# Mutating a helical minibinder against a Kangiella protein

A tryptophan marks one end of a largely helical site on the target, a cyclic diguanosine monophosphate-binding protein from Kangiella. A 78-residue minibinder lays two helices across this site. All structures and binding effects described here are computed, and none is measured.

Target sequence: MNSERRQFTRVPISAKALIEHNGKQHTAKVVDISLNGAHLRTEVSLKKDSNIQLQIIFDELSPPIHMLAKVVYHKDQDYGVECQEIDLDSMLHLRSMLTLYNNDPETIHQESQALWERNTQGSD

Starting binder: NKLSEEEKKELREIFERRSKKYKERLKKIIERRAKILIERGEMSEEEAEEKLKEIIRLDSLFLGEFIEFQIEEIAKMQ

Backbone model:
């Protein structure tokens, strides 16, 4: 269960993910996604607390969203992953896609500001 | 910090030029996605127009904040 991370809006946008783990690339399906992470479905075995490099692909004409993520939950082929690092282009792409699917654009903007502030707090 | 106001202005102009390209590319991506949703009946043309305007406005605000943060980080490294 990955409901404890519900402070970020989750949208069921259908997408493909490519997972790079242990030097190999694997495929996954994105079940839903937020600014803070995603619910992935995949046959590859991923351990809780491991880091994976994700490319989230909404369509062939769009650049992928690049994200370093940590596996925080799994059950069978379902994995909850939490975003650890995301570059600017990917963040803009992701927040815009979420805004397009959400009825409250200001909420997505506020969530991205909150992530920004969290990731910069306490760093030297 | 260790950057002059003129140096900060030059960095800001560089970052703003780069962000304009990203915004233009992103606008095309989101317009294409919105068109797909309209064709599927999942979004009206009026809703798409409103959301696209909000996305553009909010992306500009977000990028402005990011640019100022990047300039401050560079100033700390000097």
């Amino acid at each position: 269960m990955n409901s404890e991370r519900r402070q970020f809006t989750r949208v069921p946008i259908s997408a493909k993910a490519l997972i790079e783990h242990n030097g190999k690339q694997h495929t996954a399906k994105v079940v839903d996604i937020s600014l803070n992470g995603a619910h992935l479905r995949t046959e590859v075995s991923l351990k809780k607390d491991s880091n994976i490099q994700l490319q989230i692909i909404f369509d062939e004409l769009s650049p992928p969203i690049h994200m370093l993520a940590k596996v925080v939950y799994h059950k069978d082929q379902d994995y909850g992953v939490e975003c650890q690092e995301i570059d600017l282009d990917s963040m803009l792409h992701l927040r815009s896609m979420l805004t397009l699917y959400n009825n409250d654009p200001e909420t997505i903007h506020q969530e991205s500001q909150a992530l920004w502030e969290r990731n910069t707090q306490g760093s030297d | 910090n260790k950057l002059s106001e003129e140096e900060k202005k030059e960095l800001r102009e560089i970052f703003e030029r780069r962000s304009k390209k990203y915004k233009e590319r992103l606008k095309k991506i989101i317009e294409r996605r919105a068109k797909i949703l309209i064709e599927r009946g999942e979004m009206s043309e009026e809703e798409a127009e409103e959301k696209l305007k909000e996305i553009i406005r909010l992306d500009s605000l977000f990028l402005g904040e990011f640019i100022e943060f990047q300039i401050e980080e560079i100033a700390k490294m000097q």

Each design mutates the template, meaning the best binder so far. Its mutations carry forward only if it becomes the new template.

## Design 1: Phe62Tyr/Phe69Tyr

Phe62Tyr/Phe69Tyr helps predicted binding. On binder helix 2, Tyr62 keeps the packing against target Met91, Leu92, Arg95 and Ser112 and adds His109 and Trp116. Binder Tyr69 stays on target Trp116 but leaves Thr120, while binder Leu61 picks up target His109. Broader packing around position 62 may explain the gain, though neither mutation is tested alone. This design becomes the template.

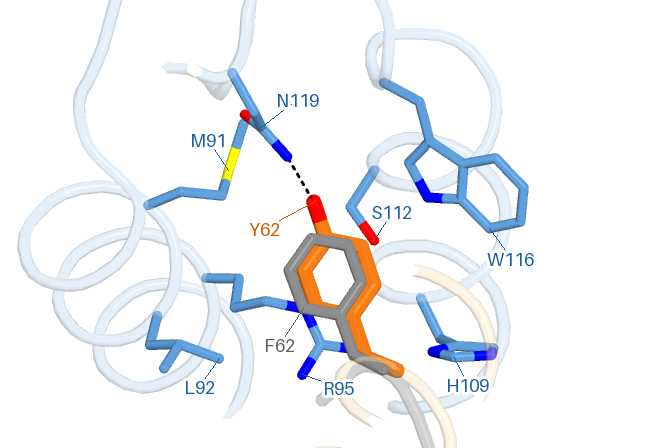
Phe62Tyr, with the old side chain gray, the new one orange, and target residues including Arg95, His109 and Trp116 blue. Dashes in these pictures mark polar contacts in a single prediction; the discussion ignores those that don't recur across predictions.

## Design 2: Leu26Met/Leu58Lys

The binder bearing Leu26Met/Leu58Lys is predicted to perform about like the template, which stays. On helix 1, Met26 covers target Leu92, His93 and Ser96 just as leucine does. Binder Lys58 trades packing on target Pro105 for a salt bridge to Glu106, but binder Arg57 loses its own bridge there, so the changes may cancel.

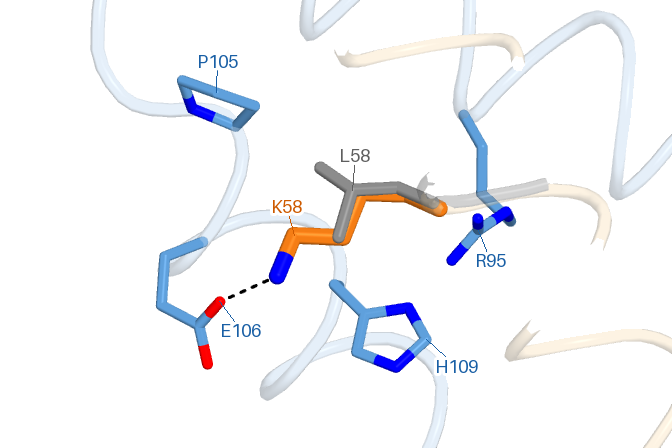
Leu58Lys beside target Arg95, Pro105, Glu106 and His109.

## Design 3: Ile29Pro/Glu65Asp

Predicted binding for Ile29Pro/Glu65Asp is worse than that of the template. Binder Ile29 rests against target Pro63 and His93, whereas proline meets only Ser62. Lacking a backbone amide hydrogen, proline may also distort helix 1. Binder Asp65 keeps the hydrogen bond to target Gln113 but no longer reaches Trp116.

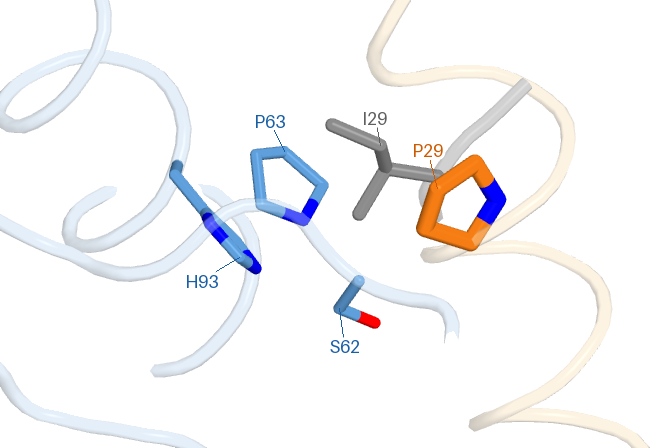
Ile29Pro near target Ser62, Pro63 and His93.

## Design 4: Arg33Lys/Glu65Ser

Arg33Lys/Glu65Ser is predicted to be detrimental to binding. On helix 1, Arg33 lies against target Met97 and Leu100 and hydrogen-bonds to Tyr101. Lysine keeps Met97 and forms a salt bridge with target Asp59, but gives up Leu100 and Tyr101. Binder Ser65 loses the hydrogen bond to target Gln113. The new charge pair apparently cannot repay these losses.

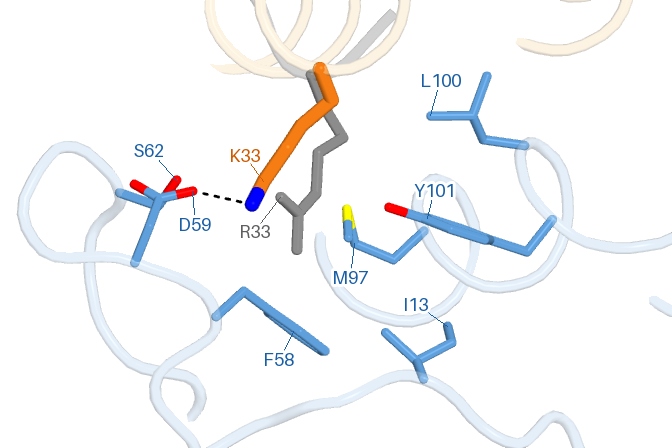
Arg33Lys with target Asp59, Met97, Leu100 and Tyr101.

## Design 5: Leu58Thr/Tyr62Val

Once Leu58Thr/Tyr62Val is introduced, modelled binding weakens. Binder Val62 touches only target Leu92 and Arg95, a fraction of the patch under the tyrosine ring. Binder Thr58 hydrogen-bonds to target Arg95 but leaves Pro105. Reduced packing may contribute, as may the modest helix propensity of both β-branched replacements.

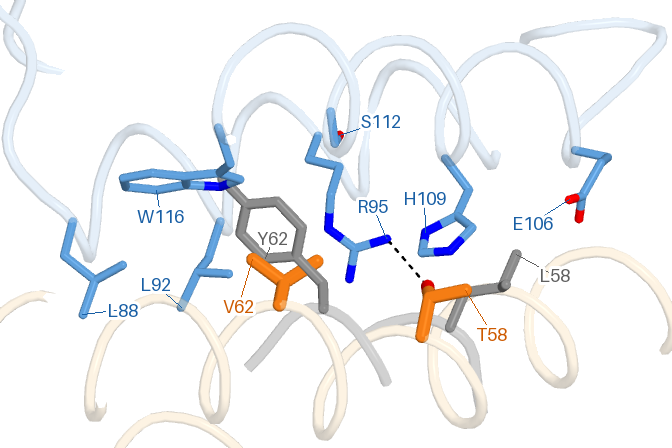
Tyr62Val and Leu58Thr facing target Leu92, Arg95, His109 and Trp116.

## Design 6: Arg32Gln/Arg33Tyr

Arg32Gln/Arg33Tyr hurts computed binding. Binder Arg32 grips a target loop, pairing with Asp59, lying against Leu61 and hydrogen-bonding to Ser62; glutamine only grazes these residues. Binder Tyr33 meets target Phe58, Asp59 and Met97 but loses Leu100 and Tyr101. Removing both positive charges beside an acidic loop is a plausible cost.

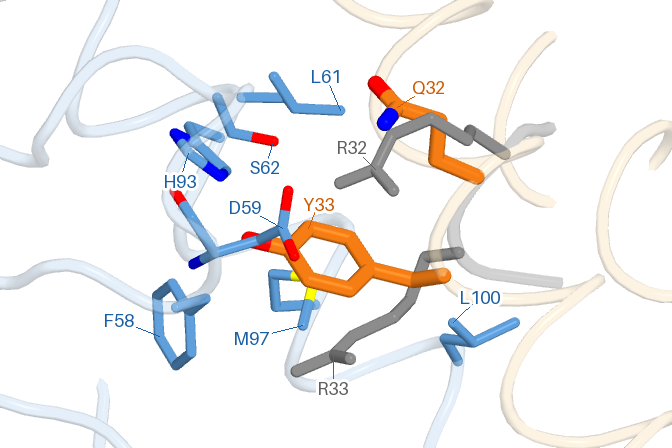
Arg32Gln and Arg33Tyr by target Phe58, Asp59, Leu61, Ser62 and Met97.

## Design 7: Lys51Arg/Phe66Leu

The binder bearing Lys51Arg/Phe66Leu underperforms the template in the prediction. On helix 2, Lys51 hydrogen-bonds to the backbone of target Leu100 and Asn102, at the end of a helix. Arginine keeps the Leu100 bond and touches Asn103, but loses Asn102. Binder residue 66 shifts from target Leu88 to Leu92 and Arg95. Either change could be responsible.

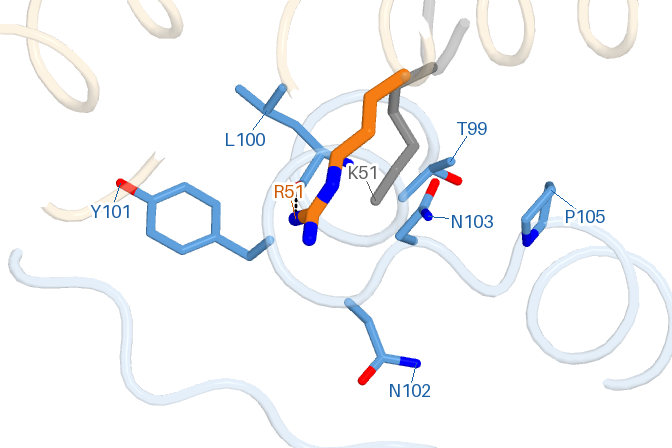
Lys51Arg beside target Leu100, Asn102 and Asn103.

## Design 8: Arg18Trp/Asp59Glu

With Arg18Trp/Asp59Glu, expected binding falls below that of the template. Binder position 18 makes no lasting target contact with either side chain. Binder Asp59 pairs with target Arg95 and hydrogen-bonds to Ser96. The longer glutamate keeps the salt bridge but loses that hydrogen bond, suggesting that length matters here as well as charge.

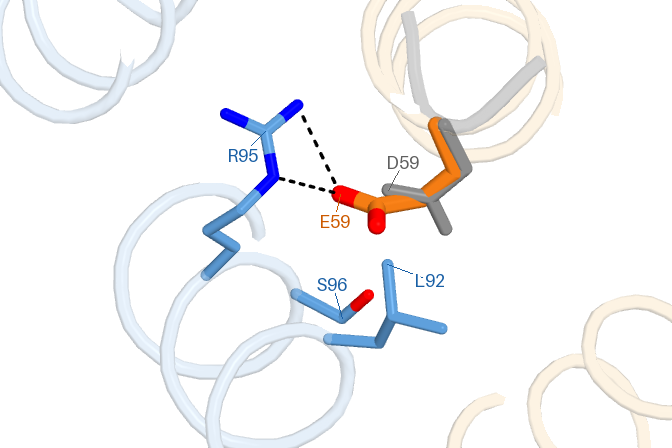
Binder Asp59Glu with target Leu92, Arg95 and Ser96.

## Design 9: Arg18Tyr/Leu61Thr

Applied to the template, Arg18Tyr/Leu61Thr is predicted to impair binding. Binder Tyr18 finds no stable partner on the target, and Thr61 only brushes target His109, where leucine packs. Elsewhere, the salt bridge from binder Arg25 to target Asp89 is among the contacts lost. The small local changes do not clearly explain the result.

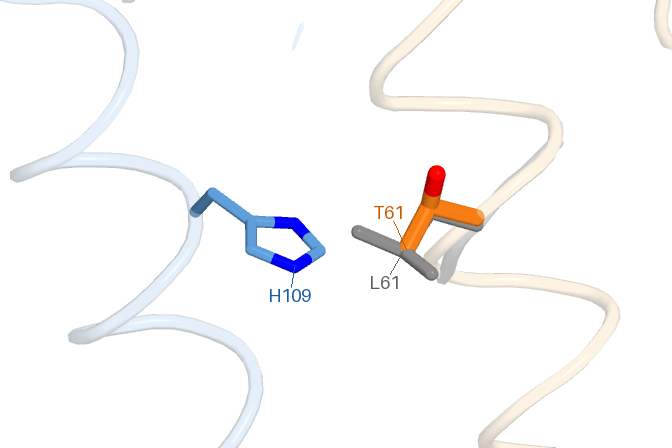
Binder Leu61Thr next to target His109.

## Design 10: Leu26Arg/Leu61Thr

With Leu26Arg/Leu61Thr in place, predicted binding becomes far weaker. Binder Arg26 pairs with target Asp89 and keeps Leu92 but abandons His93 and Ser96. Binder Arg25 loses its own bridge, and Tyr22 comes off target Leu88 and Leu92. Binder Thr61 still contacts target His109. Since Leu61Thr also appears in the milder loss of design 9, the likelier cause is a charge placed in a closely packed position.

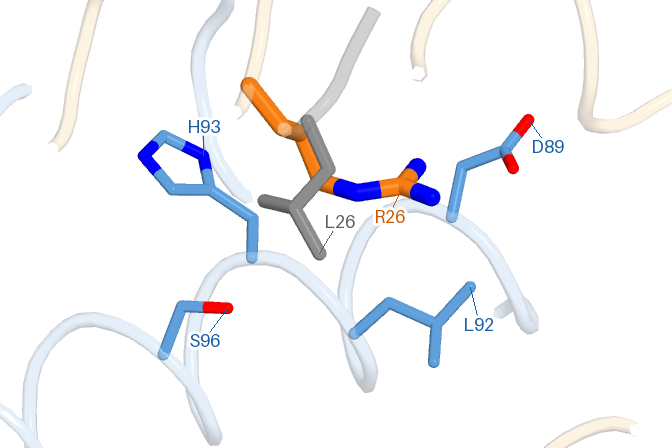
Leu26Arg against target Asp89, Leu92, His93 and Ser96.

## Design 11: Arg33Met/Tyr62Phe

Arg33Met/Tyr62Phe reduces modelled binding. Binder Met33 retains target Met97, but misses Leu100 and cannot replace arginine's hydrogen bond to Tyr101. Binder Phe62 touches the same target residues as tyrosine. The contacts therefore point to position 33, although a role for the lost hydroxyl cannot be excluded.

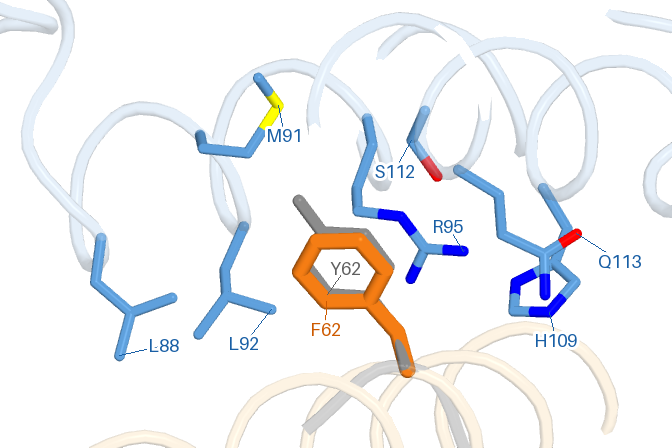
Tyr62Phe among target Met91, Leu92, Arg95, His109 and Ser112.

## Design 12: Ile30Leu/Arg32Glu

The binder bearing Ile30Leu/Arg32Glu is predicted to trail the template. On helix 1, Ile30 spans target Ser96, Met97 and Leu100, while the differently branched leucine reaches only Ser96. Binder Glu32 lets go of the target loop, plausibly because its negative charge is repelled by target Asp59.

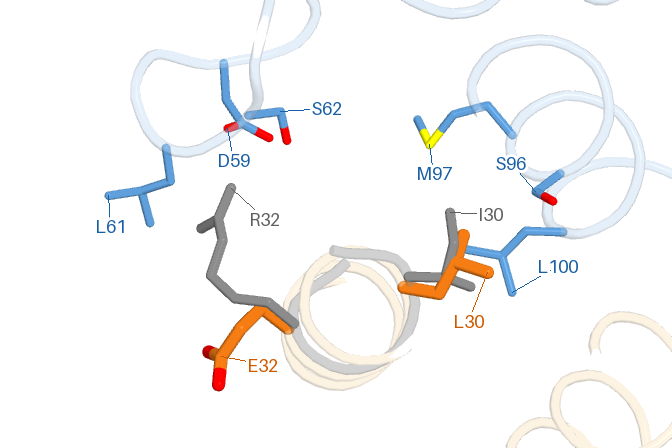
Ile30Leu and Arg32Glu with target Asp59, Ser62, Ser96, Met97 and Leu100.

## Design 13: Tyr62Thr/Phe66Val

Predicted binding for Tyr62Thr/Phe66Val is about equal to that of the template, which is kept. Binder Thr62 gives up most of the ring's packing but holds target Leu92 and hydrogen-bonds to Arg95. Binder Val66 preserves the contact with target Leu88. A ring at 62 thus seems dispensable in this pairing, perhaps because the new hydrogen bond or Val66 compensates.

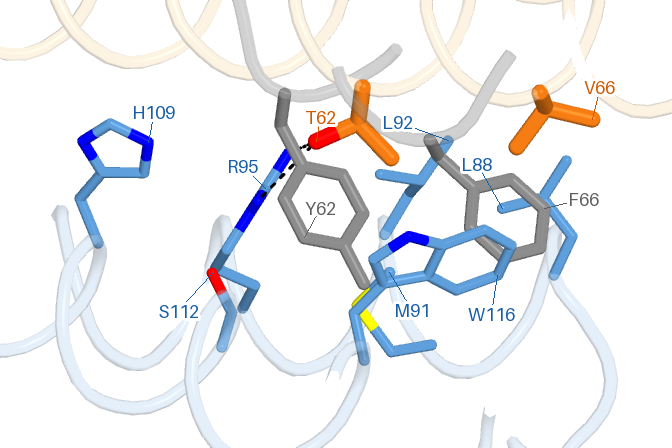
Tyr62Thr and Phe66Val facing target Leu88, Leu92, Arg95 and Trp116.

## Design 14: Arg33Lys/Glu65Arg

Arg33Lys/Glu65Arg is expected to be detrimental to binding. Binder Lys33 again gains target Asp59 at the expense of Leu100 and Tyr101. Binder Arg65 keeps target Gln113 and Trp116 and adds a salt bridge to Glu117. Lys33 fares poorly alongside both serine and arginine at 65, which suggests that it is the liability.

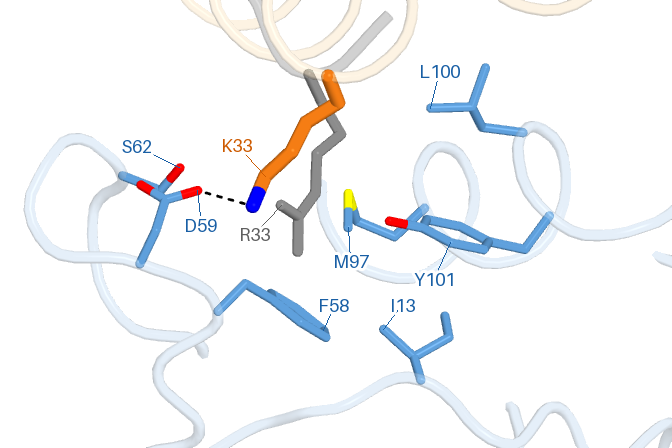
Arg33Lys near target Phe58, Asp59, Met97, Leu100 and Tyr101.

## Design 15: Tyr22Lys/Phe66Val

Once Tyr22Lys/Phe66Val is introduced, predicted binding tightens. On helix 1, Lys22 lies against target Leu88 and Leu92 as tyrosine does, and turns simple contact with Asp89 into a salt bridge. Lysine's hydrocarbon stem and charged tip appear to suit this mixed surface. Binder Val66 keeps target Leu88 and adds Trp116, so either mutation may contribute. This design becomes the template.

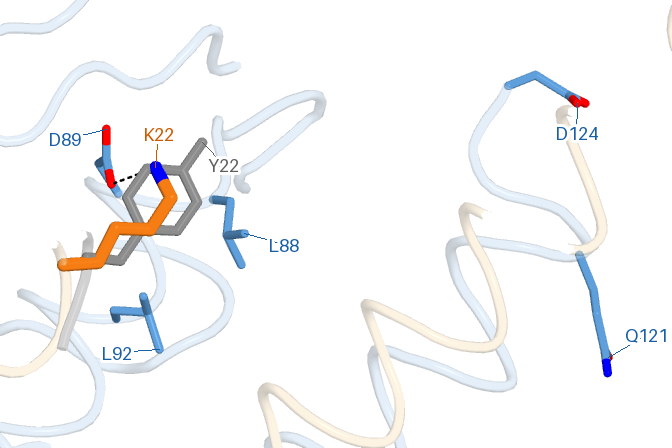
Tyr22Lys beside target Leu88, Asp89 and Leu92.

## Design 16: Ile30Leu/Arg33Glu

Ile30Leu/Arg33Glu hurts predicted binding. In this template, binder Arg33 pairs with target Asp59, hydrogen-bonds to the Phe58 backbone and covers Met97, Leu100 and Tyr101. Glutamate turns to target Phe58, Ser62 and His93, forfeiting both the salt bridge and that hydrophobic patch. Binder Leu30 again misses target Met97 and Leu100, probably compounding the loss.

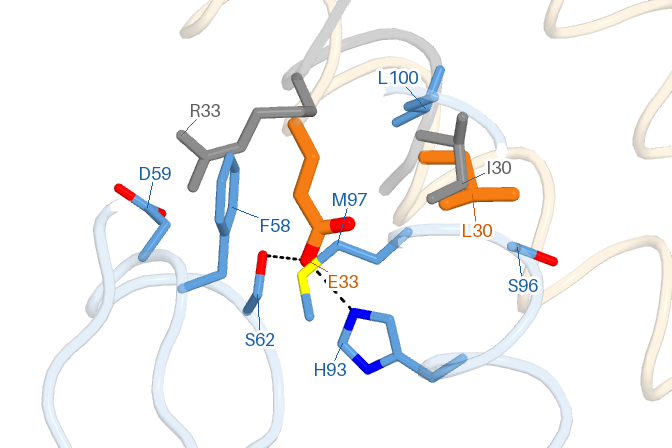
Arg33Glu and Ile30Leu with target Phe58, Asp59, His93, Met97 and Leu100.

## Design 17: Arg25Glu/Ile55Leu

The binder bearing Arg25Glu/Ile55Leu is computed to underperform the template. Binder Arg25 only skims target Asp89, and glutamate, which shares that residue's charge, makes no persistent contact. On helix 2, Leu55 keeps target Ser96 and Thr99 but loses isoleucine's contact with Leu100. Repulsion, poorer packing or both may be at work.

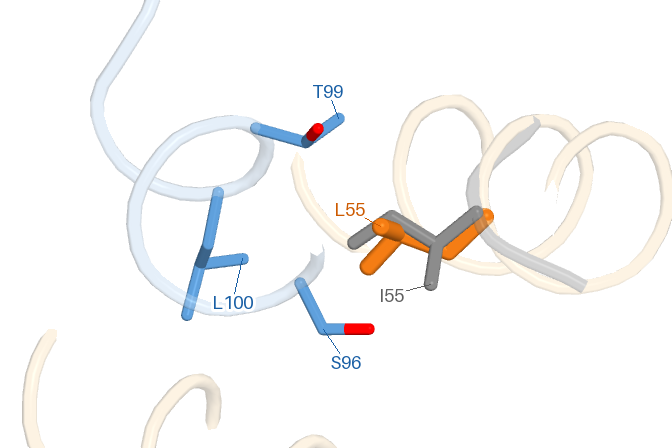
Ile55Leu against target Ser96, Thr99 and Leu100.

## The resulting binder

Design 15 is the best overall, carrying Tyr22Lys/Phe62Tyr/Phe66Val/Phe69Tyr. Its predicted binding is far better than that of the starting binder, and its interface is modelled with confidence.

Final binder: NKLSEEEKKELREIFERRSKKKKERLKKIIERRAKILIERGEMSEEEAEEKLKEIIRLDSLYLGEVIEYQIEEIAKMQ

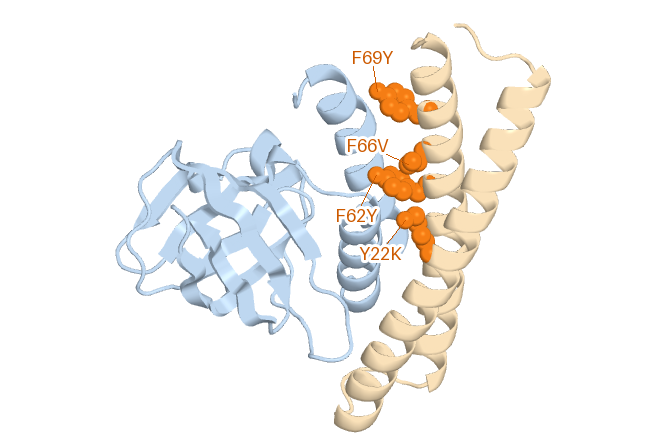
The final complex, with the target pale blue, the binder pale orange and the side chains that differ from the start as orange spheres.

## What this target wants from a binder

Because the mutations come in pairs, preferences at single positions are inferences. The predictions favor close hydrophobic packing along the target helix from Leu88 to Leu100, supplied by binder Leu26, Ile30, Ile55 and their neighbors. Target Leu100 looks especially important: every design that pulls binder position 30, 33 or 55 away from it fares worse.

Around this core, they favor charges of suitable sign and reach. Binder Arg32 and Arg33 face target Asp59, binder Lys22 pairs with target Asp89, and binder Asp59 meets target Arg95 and Ser96. Binder Lys51 bonds to the target backbone. Toward target Trp116, the best combination has tyrosines at binder 62 and 69 and valine at 66, although threonine at 62 is tolerated alongside that valine.

The predictions argue against arginine at binder 26 above all, and also against proline at 29, leucine for isoleucine at 30 or 55, and replacing the arginines at 32 and 33. A new salt bridge is no assurance of better predicted binding when existing packing is lost in the exchange.